Scientist: The target is a bacterial AP2 domain-containing protein: MATLEKNPPVHKIQNGRVQASIWEQTSEKGKFLSVTFKIGYQQQSEWKNGHSYQAHELDALIDTAIDAKEWMRQHRLSKAKAA

The starting antibody Fv, numbered sequentially along each chain, is: VH: QVKLVESGGGVVQPGRSLRLSCEASGFTVEDYKMHWVRQAPGKGLEWVAVIGYTTIRKYYADSVKGRFTISRDNSKNTVFMQMDSLRAEDTAVYYCHRDIQFFDDDDSYWGQGTLVTVSS VL: DIQMTQSPSTLSASVGDRVTITCRASQFISGALAWYQQKPGKAPKLLIYKASTLQSGVPSRFSGSGSETHFTLTISSLQPDDVATYYCQETYTRAGTFGQGTKVEIK

Here is the predicted structure of the unmutated complex.
């Protein structure tokens, strides 16, 4: 069984070949959200994950970042209201 | 099971309006990009609109821009399309569509379609 | 925006024939391409995504290839059940633009 040292992302967003993963983290000041990005690229007819973007891939990254930012904003407001 | 059910189609005169609904079950609509795709009688599939994970990201085909508005009500798990200033060329079956995403090993889901006929 | 061009528009072949349908993108889409089958009165059914990944439950006689702007759908041995219209769709941009369609018939 794989280790469970890390909680799974609370939300995922995809545009084209770009995915954002949103994570809930805890600090001494409370809970907060963070986001990571990955892009699929093809190597020898197999799809792999990477972190480098060509110019024509930037629109998908921008769209995914916009979606992540707005999702994180909406869910911060919900949690602040409950606190 | 994932299911999409369209409604709101009908026969209308040019210049009038219709509102289409797509009720989803088996998933939460705000977790996915949702599309409208239309098919005129005897013709091919034409993408019409998409609403993203946030309601601020909406995109339209040039042929409908300024006349059609896609929207979503998360409490009803429903996507809408308001169609204003309808024209004869808007006559089509309208499908609600949840696209397969690049990182998912799932499926592409379609409703049964709802027919919109624009004629005098 | 992206234009997706399919050819041929109509294809007539015998049972058992190898059938090839092509789809060209007006710009680079890096293998983000899907193929659909649609029978009259039905919603489209996904056959292939990521240019070459066969959807679960789709017969192995279907295959896809291509990686940049030129893509093909191949039916290795045409069957009567394969009479349908086939569409490509780019899954690279927001639009998800469809090709014009290819109607496949049995002679």
């Amino acid at each position: 069984m794989a280790t469970l040292e890390k909680n799974p992302p609370v939300h995922k967003i995809q545009n084209g070949r770009v995915q954002a993963s949103i994570w809930e983290q805890t600090s001494e000041k409370g809970k907060f959200l963070s986001v990571t990005f990955k892009i699929g690229y093809q190597q020898q007819s197999e799809w792999k994950n990477g972190h480098s973007y060509q110019a024509h891939e930037l629109d998908a990254l921008i769209d995914t970042a916009i979606d992540a930012k707005e999702w994180m904003r909406q869910h911060r407001l919900s949690k602040a209201k409950a606190a | 099971q994932v299911k999409l059910v369209e409604s709101g189609g009908g026969v209308v005169q040019p210049g009038r309006s219709l509102r289409l609904s797509c009720e989803a079950s088996g998933f939460t609509v705000e977790d996915y990009k949702m599309h409208w795709v239309r098919q005129a009688p005897g013709k091919g599939l034409e993408w019409v609109a998409v609403i993203g994970y946030t309601t601020i990201r909406k995109y339209y085909a040039d042929s409908v821009k300024g006349r059609f508005t896609i929207s979503r009500d998360n409490s009803k798990n429903t996507v809408f399309m308001q169609m204003d200033s309808l024209r004869a060329e808007d006559t089509a079956v309208y499908y609600c569509h949840r696209d397969i995403q690049f990182f998912d090993d799932d499926d592409s889901y379609w409703g049964q379609g709802t027919l919109v006929t624009v004629s005098s | 925006d992206i234009q997706m061009t399919q050819s041929p528009s109509t294809l007539s072949a015998s049972v058992g024939d190898r059938v090839t349908i092509t789809c060209r993108a007006s710009q680079f889409i890096s293998g983000a391409l899907a193929w659909y089958q649609q029978k009259p009165g039905k919603a489209p059914k996904l056959l292939i995504y990521k240019a070459s990944t066969l959807q679960s439950g789709v017969p192995s006689r279907f295959s896809g290839s291509g990686s940049e702007t030129h893509f093909t759908l191949t039916i290795s041995s045409l069957q009567p059940d394969d009479v349908a219209t086939y569409y490509c769709q780019e899954t690279y941009t927001r639009a998800g633009t469809f090709g014009q369609g290819t109607k496949v018939e049995i002679k």

Colleague: Every structure and binding outcome here comes from prediction, not measurement.

Scientist: The first trial pairs heavy D104I in CDR-H3 with light Y92W in CDR-L3. The aspartate hydrogen-bonds to target Q14, while the tyrosine rests against and hydrogen-bonds to target H56. Do these swaps improve the binder?

Colleague: It appears not; predicted binding worsens greatly. The variant has no reliable pose. Losing polar groups may be the cause, but neither swap can be singled out.

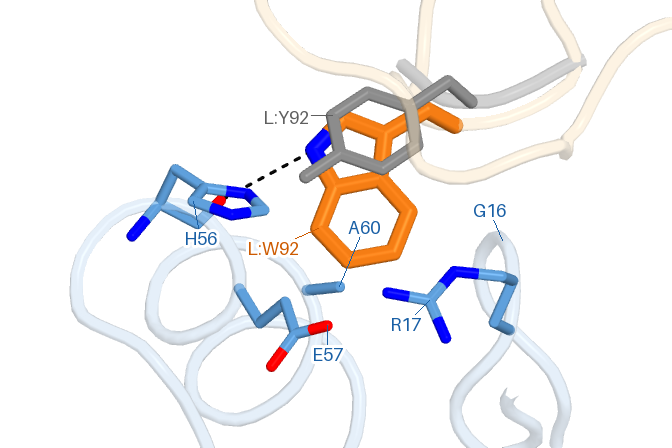
Light Y92W, with the old side chain gray and the new one orange, near target R17, H56 and E57 in blue. The close-ups each come from a single predicted structure, whose polar contacts are dashed; only those that persist from model to model count as bonds in the text.

Scientist: Heavy T54 in CDR-H2 lies against target E70, and light G31 in CDR-L1 grazes target W47. Where does heavy T54I with light G31H stand?

Colleague: Behind the current lead, as modelled. The histidine contacts target Q42 and W47, hydrogen-bonding to Q42, but the isoleucine only skims the target helix, and heavy R57 loses its hydrogen bond to target N15. The losses may outweigh the gains.

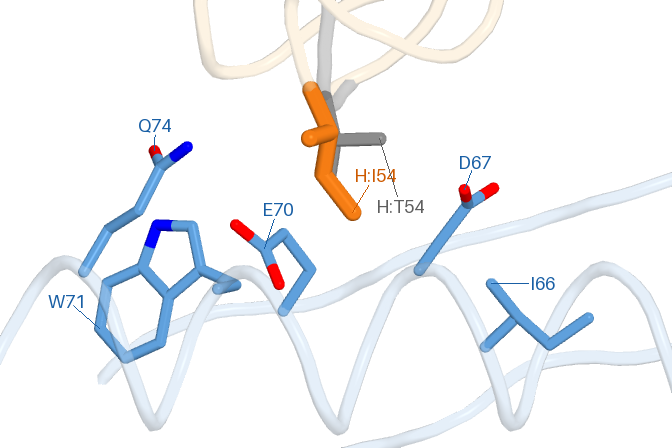
Heavy T54I near target E70, W71 and Q74.

Scientist: Light R94 forms a salt bridge with target D63. Does light R94S, together with light G31E at that glycine beside target W47, undermine the current lead?

Colleague: Yes, it weakens predicted binding. No dependable placement emerges, so the missing positive charge is only one possible explanation.

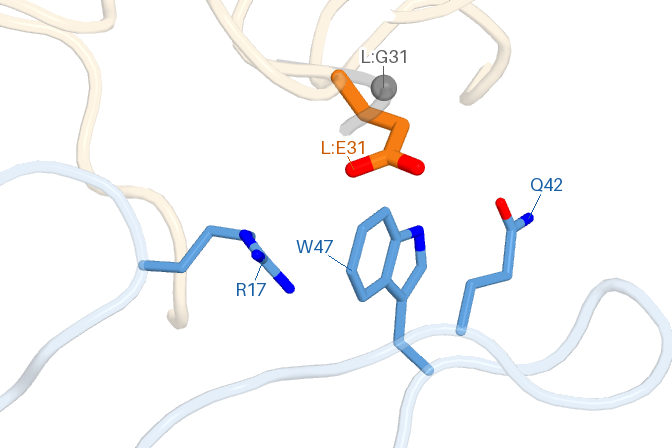
Light G31E near target R17, Q42 and W47.

Scientist: Heavy R57 in CDR-H2 forms salt bridges with target D63 and D67, touches I66 and hydrogen-bonds to N15. Could heavy R57Y boost binding?

Colleague: No, it is predicted to reduce binding sharply. The pose is uncertain, but a neutral ring probably cannot replace a positive charge facing an acidic helix.

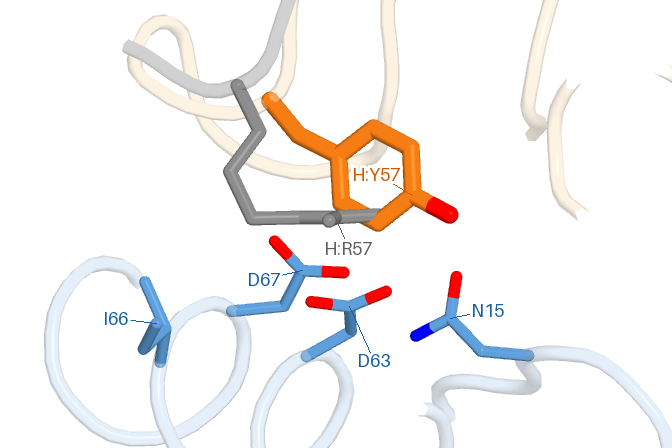
Heavy R57Y, laid onto the earlier design's pose, near target N15, D63 and D67.

Scientist: Heavy Y53 in CDR-H2 sits against target I13, Q14 and D67 and hydrogen-bonds to the Q14 backbone. Verdict on heavy Y53Q?

Colleague: Beneficial in the prediction, and it becomes the current lead. Glutamine keeps the backbone bond and adds hydrogen bonds to target N15 and D67. Heavy T55 also bonds to target D67, and heavy T54 reaches target W71. Some contacts elsewhere fade, but a slimmer, flexible amide seems to fit better between the target's strand and helix.

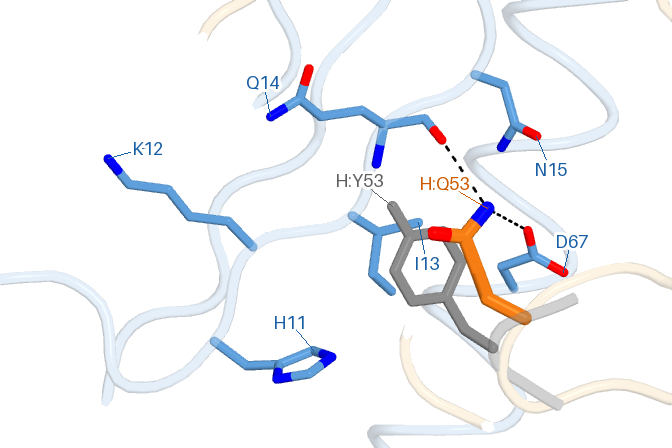
Heavy Y53Q near target I13, Q14, N15 and D67.

Scientist: Heavy F103 in CDR-H3 nestles among target Q14, R17, V18, Q19, K38 and G40, its backbone hydrogen-bonded to Q14. Judge heavy F103L: does binding drop?

Colleague: Yes, computed binding drops. Leucine retains the backbone bond but loses target V18, Q19 and K38, and heavy T54 and T55 shed helix contacts. The broad ring probably covers this strand surface better.

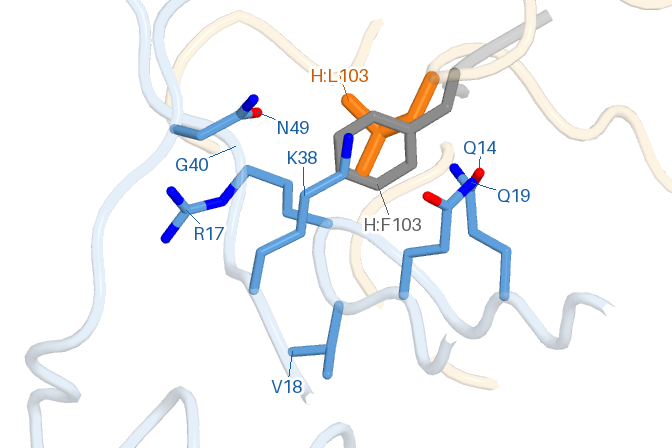
Heavy F103L near target Q14, R17, V18, Q19 and K38.

Scientist: Light S30 in CDR-L1 touches target R17. Is the binder improved by light S30Y?

Colleague: It appears not; predicted binding is about the same, so the swap is not kept. Tyrosine adds contact and a hydrogen bond with target H56. Losses may offset that: light A32 and Y92 leave target R17, and heavy Y59 stops bonding to target D63.

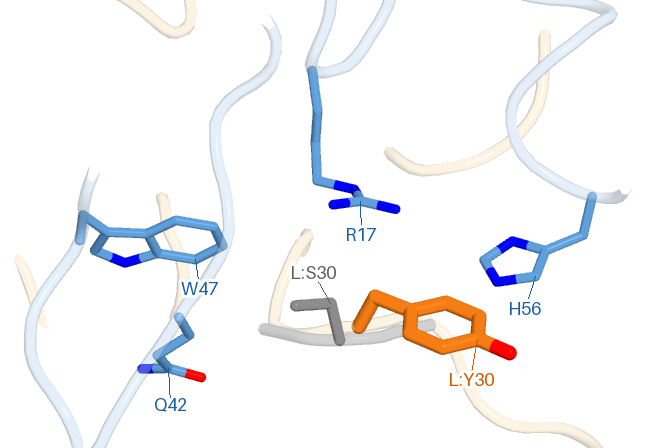
Light S30Y near target R17 and H56.

Scientist: The next trial combines heavy T55I, R57Q and F103L. The threonine touches target I66 and E70 and hydrogen-bonds to D67, the arginine pairs with target D63 and D67, and the phenylalanine covers the strands. Where does this variant stand?

Colleague: Behind the current lead in predicted binding. Isoleucine merely brushes target Q74, glutamine touches the helix without salt bridges, and leucine rests only on target Q14 and G40. Each could contribute.

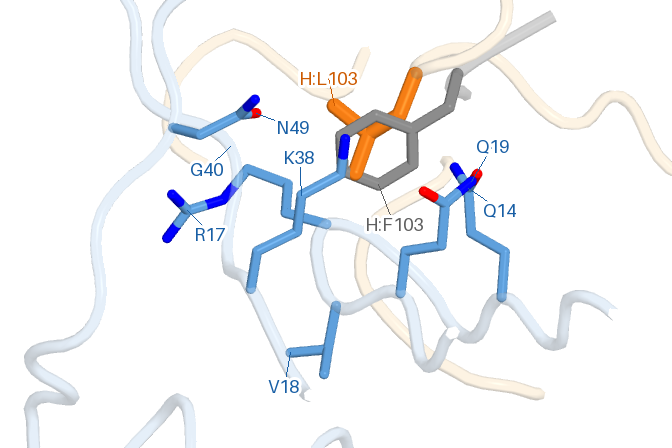
Heavy F103L near target Q14, R17, K38 and G40.

Scientist: Heavy G52 in CDR-H2 makes no consistent target contact, and heavy D104 hydrogen-bonds to target Q14. Does heavy G52Y with D104E undermine the current lead?

Colleague: Yes, severely, according to the prediction. Without a trustworthy pose, contacts cannot tell us whether the added ring or the longer acid is responsible.

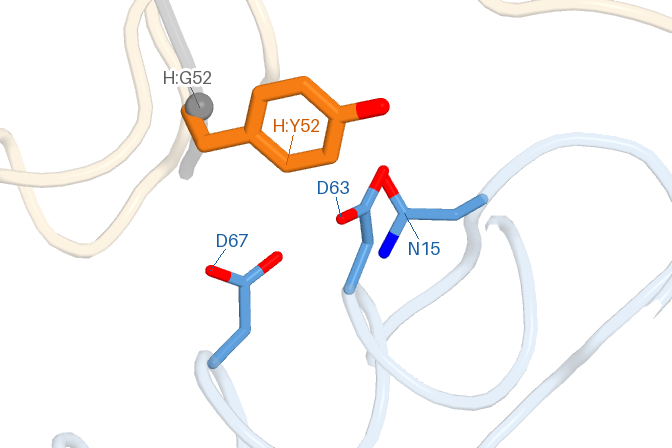
Heavy G52Y, laid onto the earlier design's pose, near target N15, D63 and D67.

Scientist: Now heavy G52Y comes with heavy T54A and light S30Y. The glycine has no steady partner, the threonine meets target E70 and W71, and the serine meets target R17. Could these swaps boost binding?

Colleague: Yes, binding is expected to rise, and all three enter the current lead. Heavy Y52 lies against target N15, D63 and D67, hydrogen-bonding to D63. Heavy A54 keeps target W71 and bonds through its backbone to target Q74, while light Y30 reaches target H56. Filling unused space beside the helix may help, though no swap earns sole credit. Since heavy Y52 is tolerated here, heavy D104E looks the likelier problem in the previous trial.

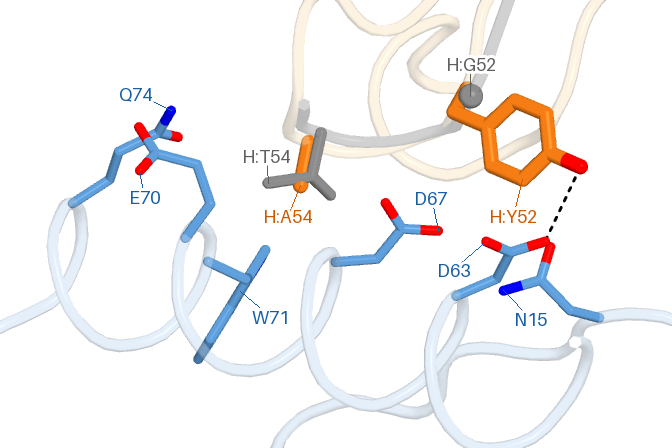
Heavy T54A and G52Y near target N15, D63, D67, W71 and Q74.

Scientist: Heavy F102 in CDR-H3 leans on target R17 and W47, and its backbone bonds to target Q14. Light T91 in CDR-L3 grazes target G16. Verdict on heavy F102L with light T91I?

Colleague: Detrimental, as computed. Leucine keeps the backbone bond and touches target G16 and R17, but loses W47. Isoleucine remains marginal, and light Y92 loses its bond to the target H56 backbone. The lost aromatic pairing is a plausible cause, though it is not isolated.

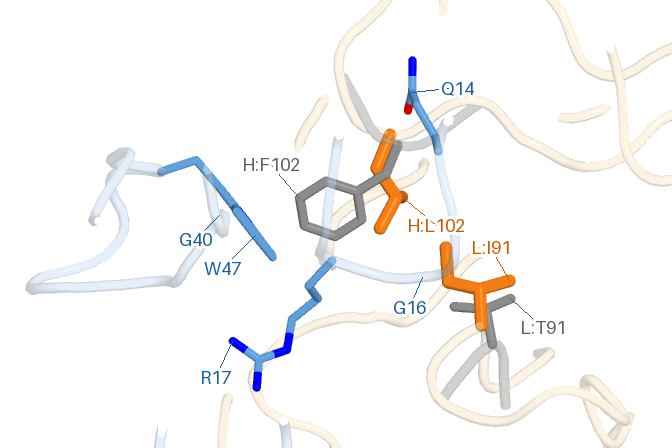
Heavy F102L and light T91I near target G16, R17 and W47.

Scientist: Neither heavy I56 in CDR-H2 nor heavy D107 in CDR-H3 steadily touches the target. Judge heavy I56N with D107N: does binding drop?

Colleague: No, predicted binding climbs, and both swaps join the current lead. Neither asparagine makes a lasting target contact, and light Y92 even loses a hydrogen bond to target H56. The contacts do not explain this gain.

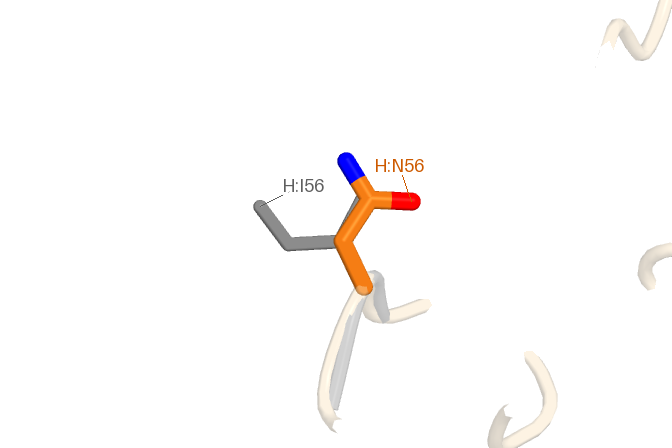
Heavy I56N, with no target residue close enough to be drawn.

Scientist: Heavy R57 still pairs with target D63 and D67 and touches I66, and now also bonds to the D63 backbone. Is the binder improved by heavy R57V?

Colleague: It appears not; modelled binding is far worse. Valine makes no sustained target contact. As with tyrosine and glutamine here, the likely deficit is a positive charge able to reach those aspartates.

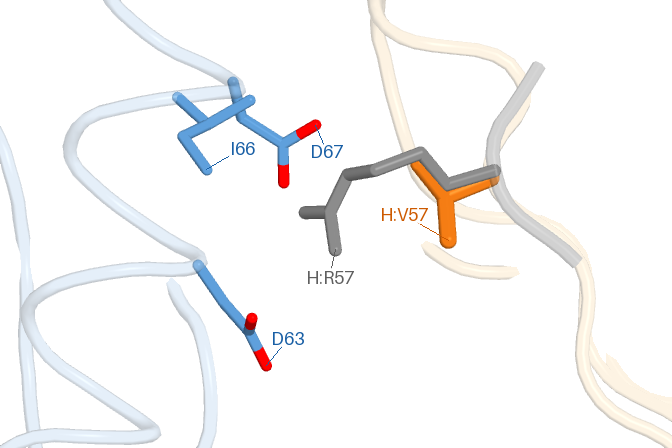
Heavy R57V near target D63, I66 and D67.

Scientist: Take heavy Q53D, heavy A54T and light Y30S. The glutamine bonds to target D67 and the Q14 backbone, the alanine meets target E70, W71 and Q74, and the tyrosine contacts target R17 and H56. Where does this variant stand?

Colleague: Far behind the current lead, by prediction. Heavy D53 puts a negative charge near target D67, so repulsion is a likely contributor. The threonine also lacks the backbone bond to target Q74, and the serine loses target H56, so the blame may be shared.

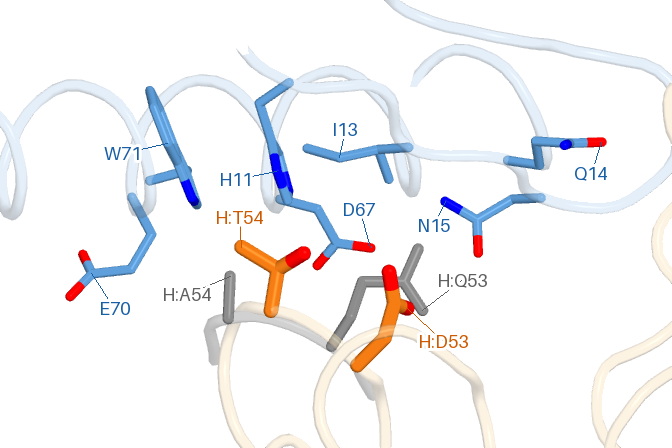
Heavy A54T and Q53D near target Q14, D67, E70 and W71.

Scientist: Besides those bonds, heavy Q53 touches target I13. Light Y92 rests on target H56 and bonds to its backbone. Does heavy Q53T with light Y92Q undermine the current lead?

Colleague: Yes, predicted binding suffers. Threonine still bonds to target D67 but loses I13 and Q14. Light Q92 trades target H56 for a hydrogen bond to R17, and light Y30 also stops bonding to target H56. Shorter reach at heavy 53 and a looser hold on the histidine may both matter.

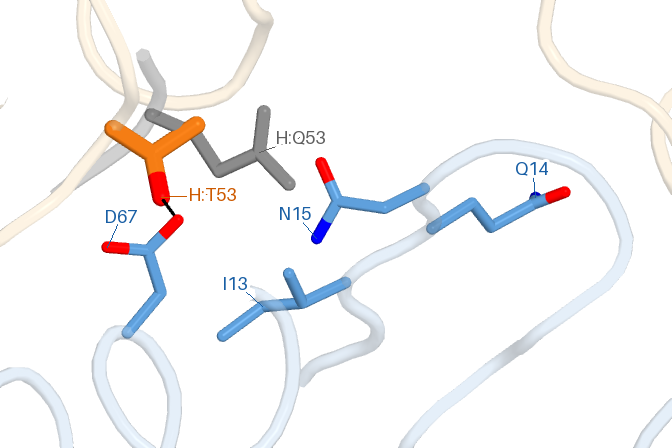
Heavy Q53T near target I13, Q14, N15 and D67.

Scientist: Which design comes out best overall?

Colleague: The one carrying heavy G52Y, Y53Q, T54A, I56N and D107N, plus light S30Y. It is predicted to bind far better than the start, with moderate confidence in its interface: VH: QVKLVESGGGVVQPGRSLRLSCEASGFTVEDYKMHWVRQAPGKGLEWVAVIYQATNRKYYADSVKGRFTISRDNSKNTVFMQMDSLRAEDTAVYYCHRDIQFFDDDNSYWGQGTLVTVSS VL: DIQMTQSPSTLSASVGDRVTITCRASQFIYGALAWYQQKPGKAPKLLIYKASTLQSGVPSRFSGSGSETHFTLTISSLQPDDVATYYCQETYTRAGTFGQGTKVEIK

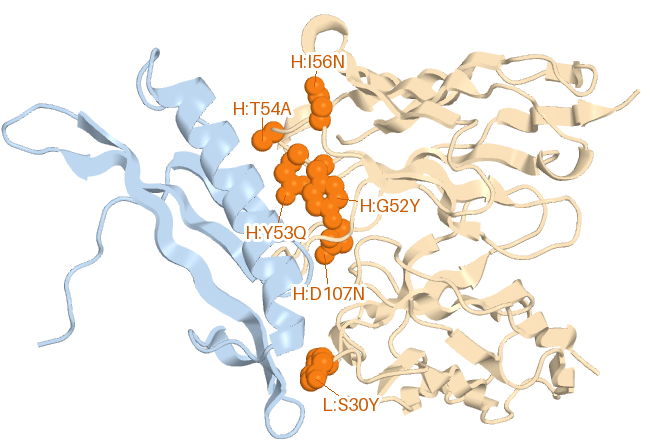
The final complex, with the target pale blue, the binder pale orange and side chains that differ from the start as orange spheres.

Scientist: So what does this target want from a binder?

Colleague: Along the acidic helix carrying target D63 and D67, the predictions favor a long positive side chain at heavy 57, supported by neutral hydrogen-bonding residues at heavy 52, 53 and 55. Glutamine at heavy 53, spanning strand and helix, is the only gain shown by a lone swap. Light R94 adds a salt bridge that seems worth keeping.

On the target's strands, they favor an aromatic ring at heavy 103 and probably at heavy 102, with aspartate at heavy 104 bonding to target Q14. Light Y92 appears to suit target H56, though the evidence for heavy 102 and 104 and light 92 and 94 comes only from combined swaps. They argue against removing the charge at heavy 57, placing an acid beside target D67, shrinking the CDR-H3 rings to leucine, or trading polar contacts for hydrophobic bulk.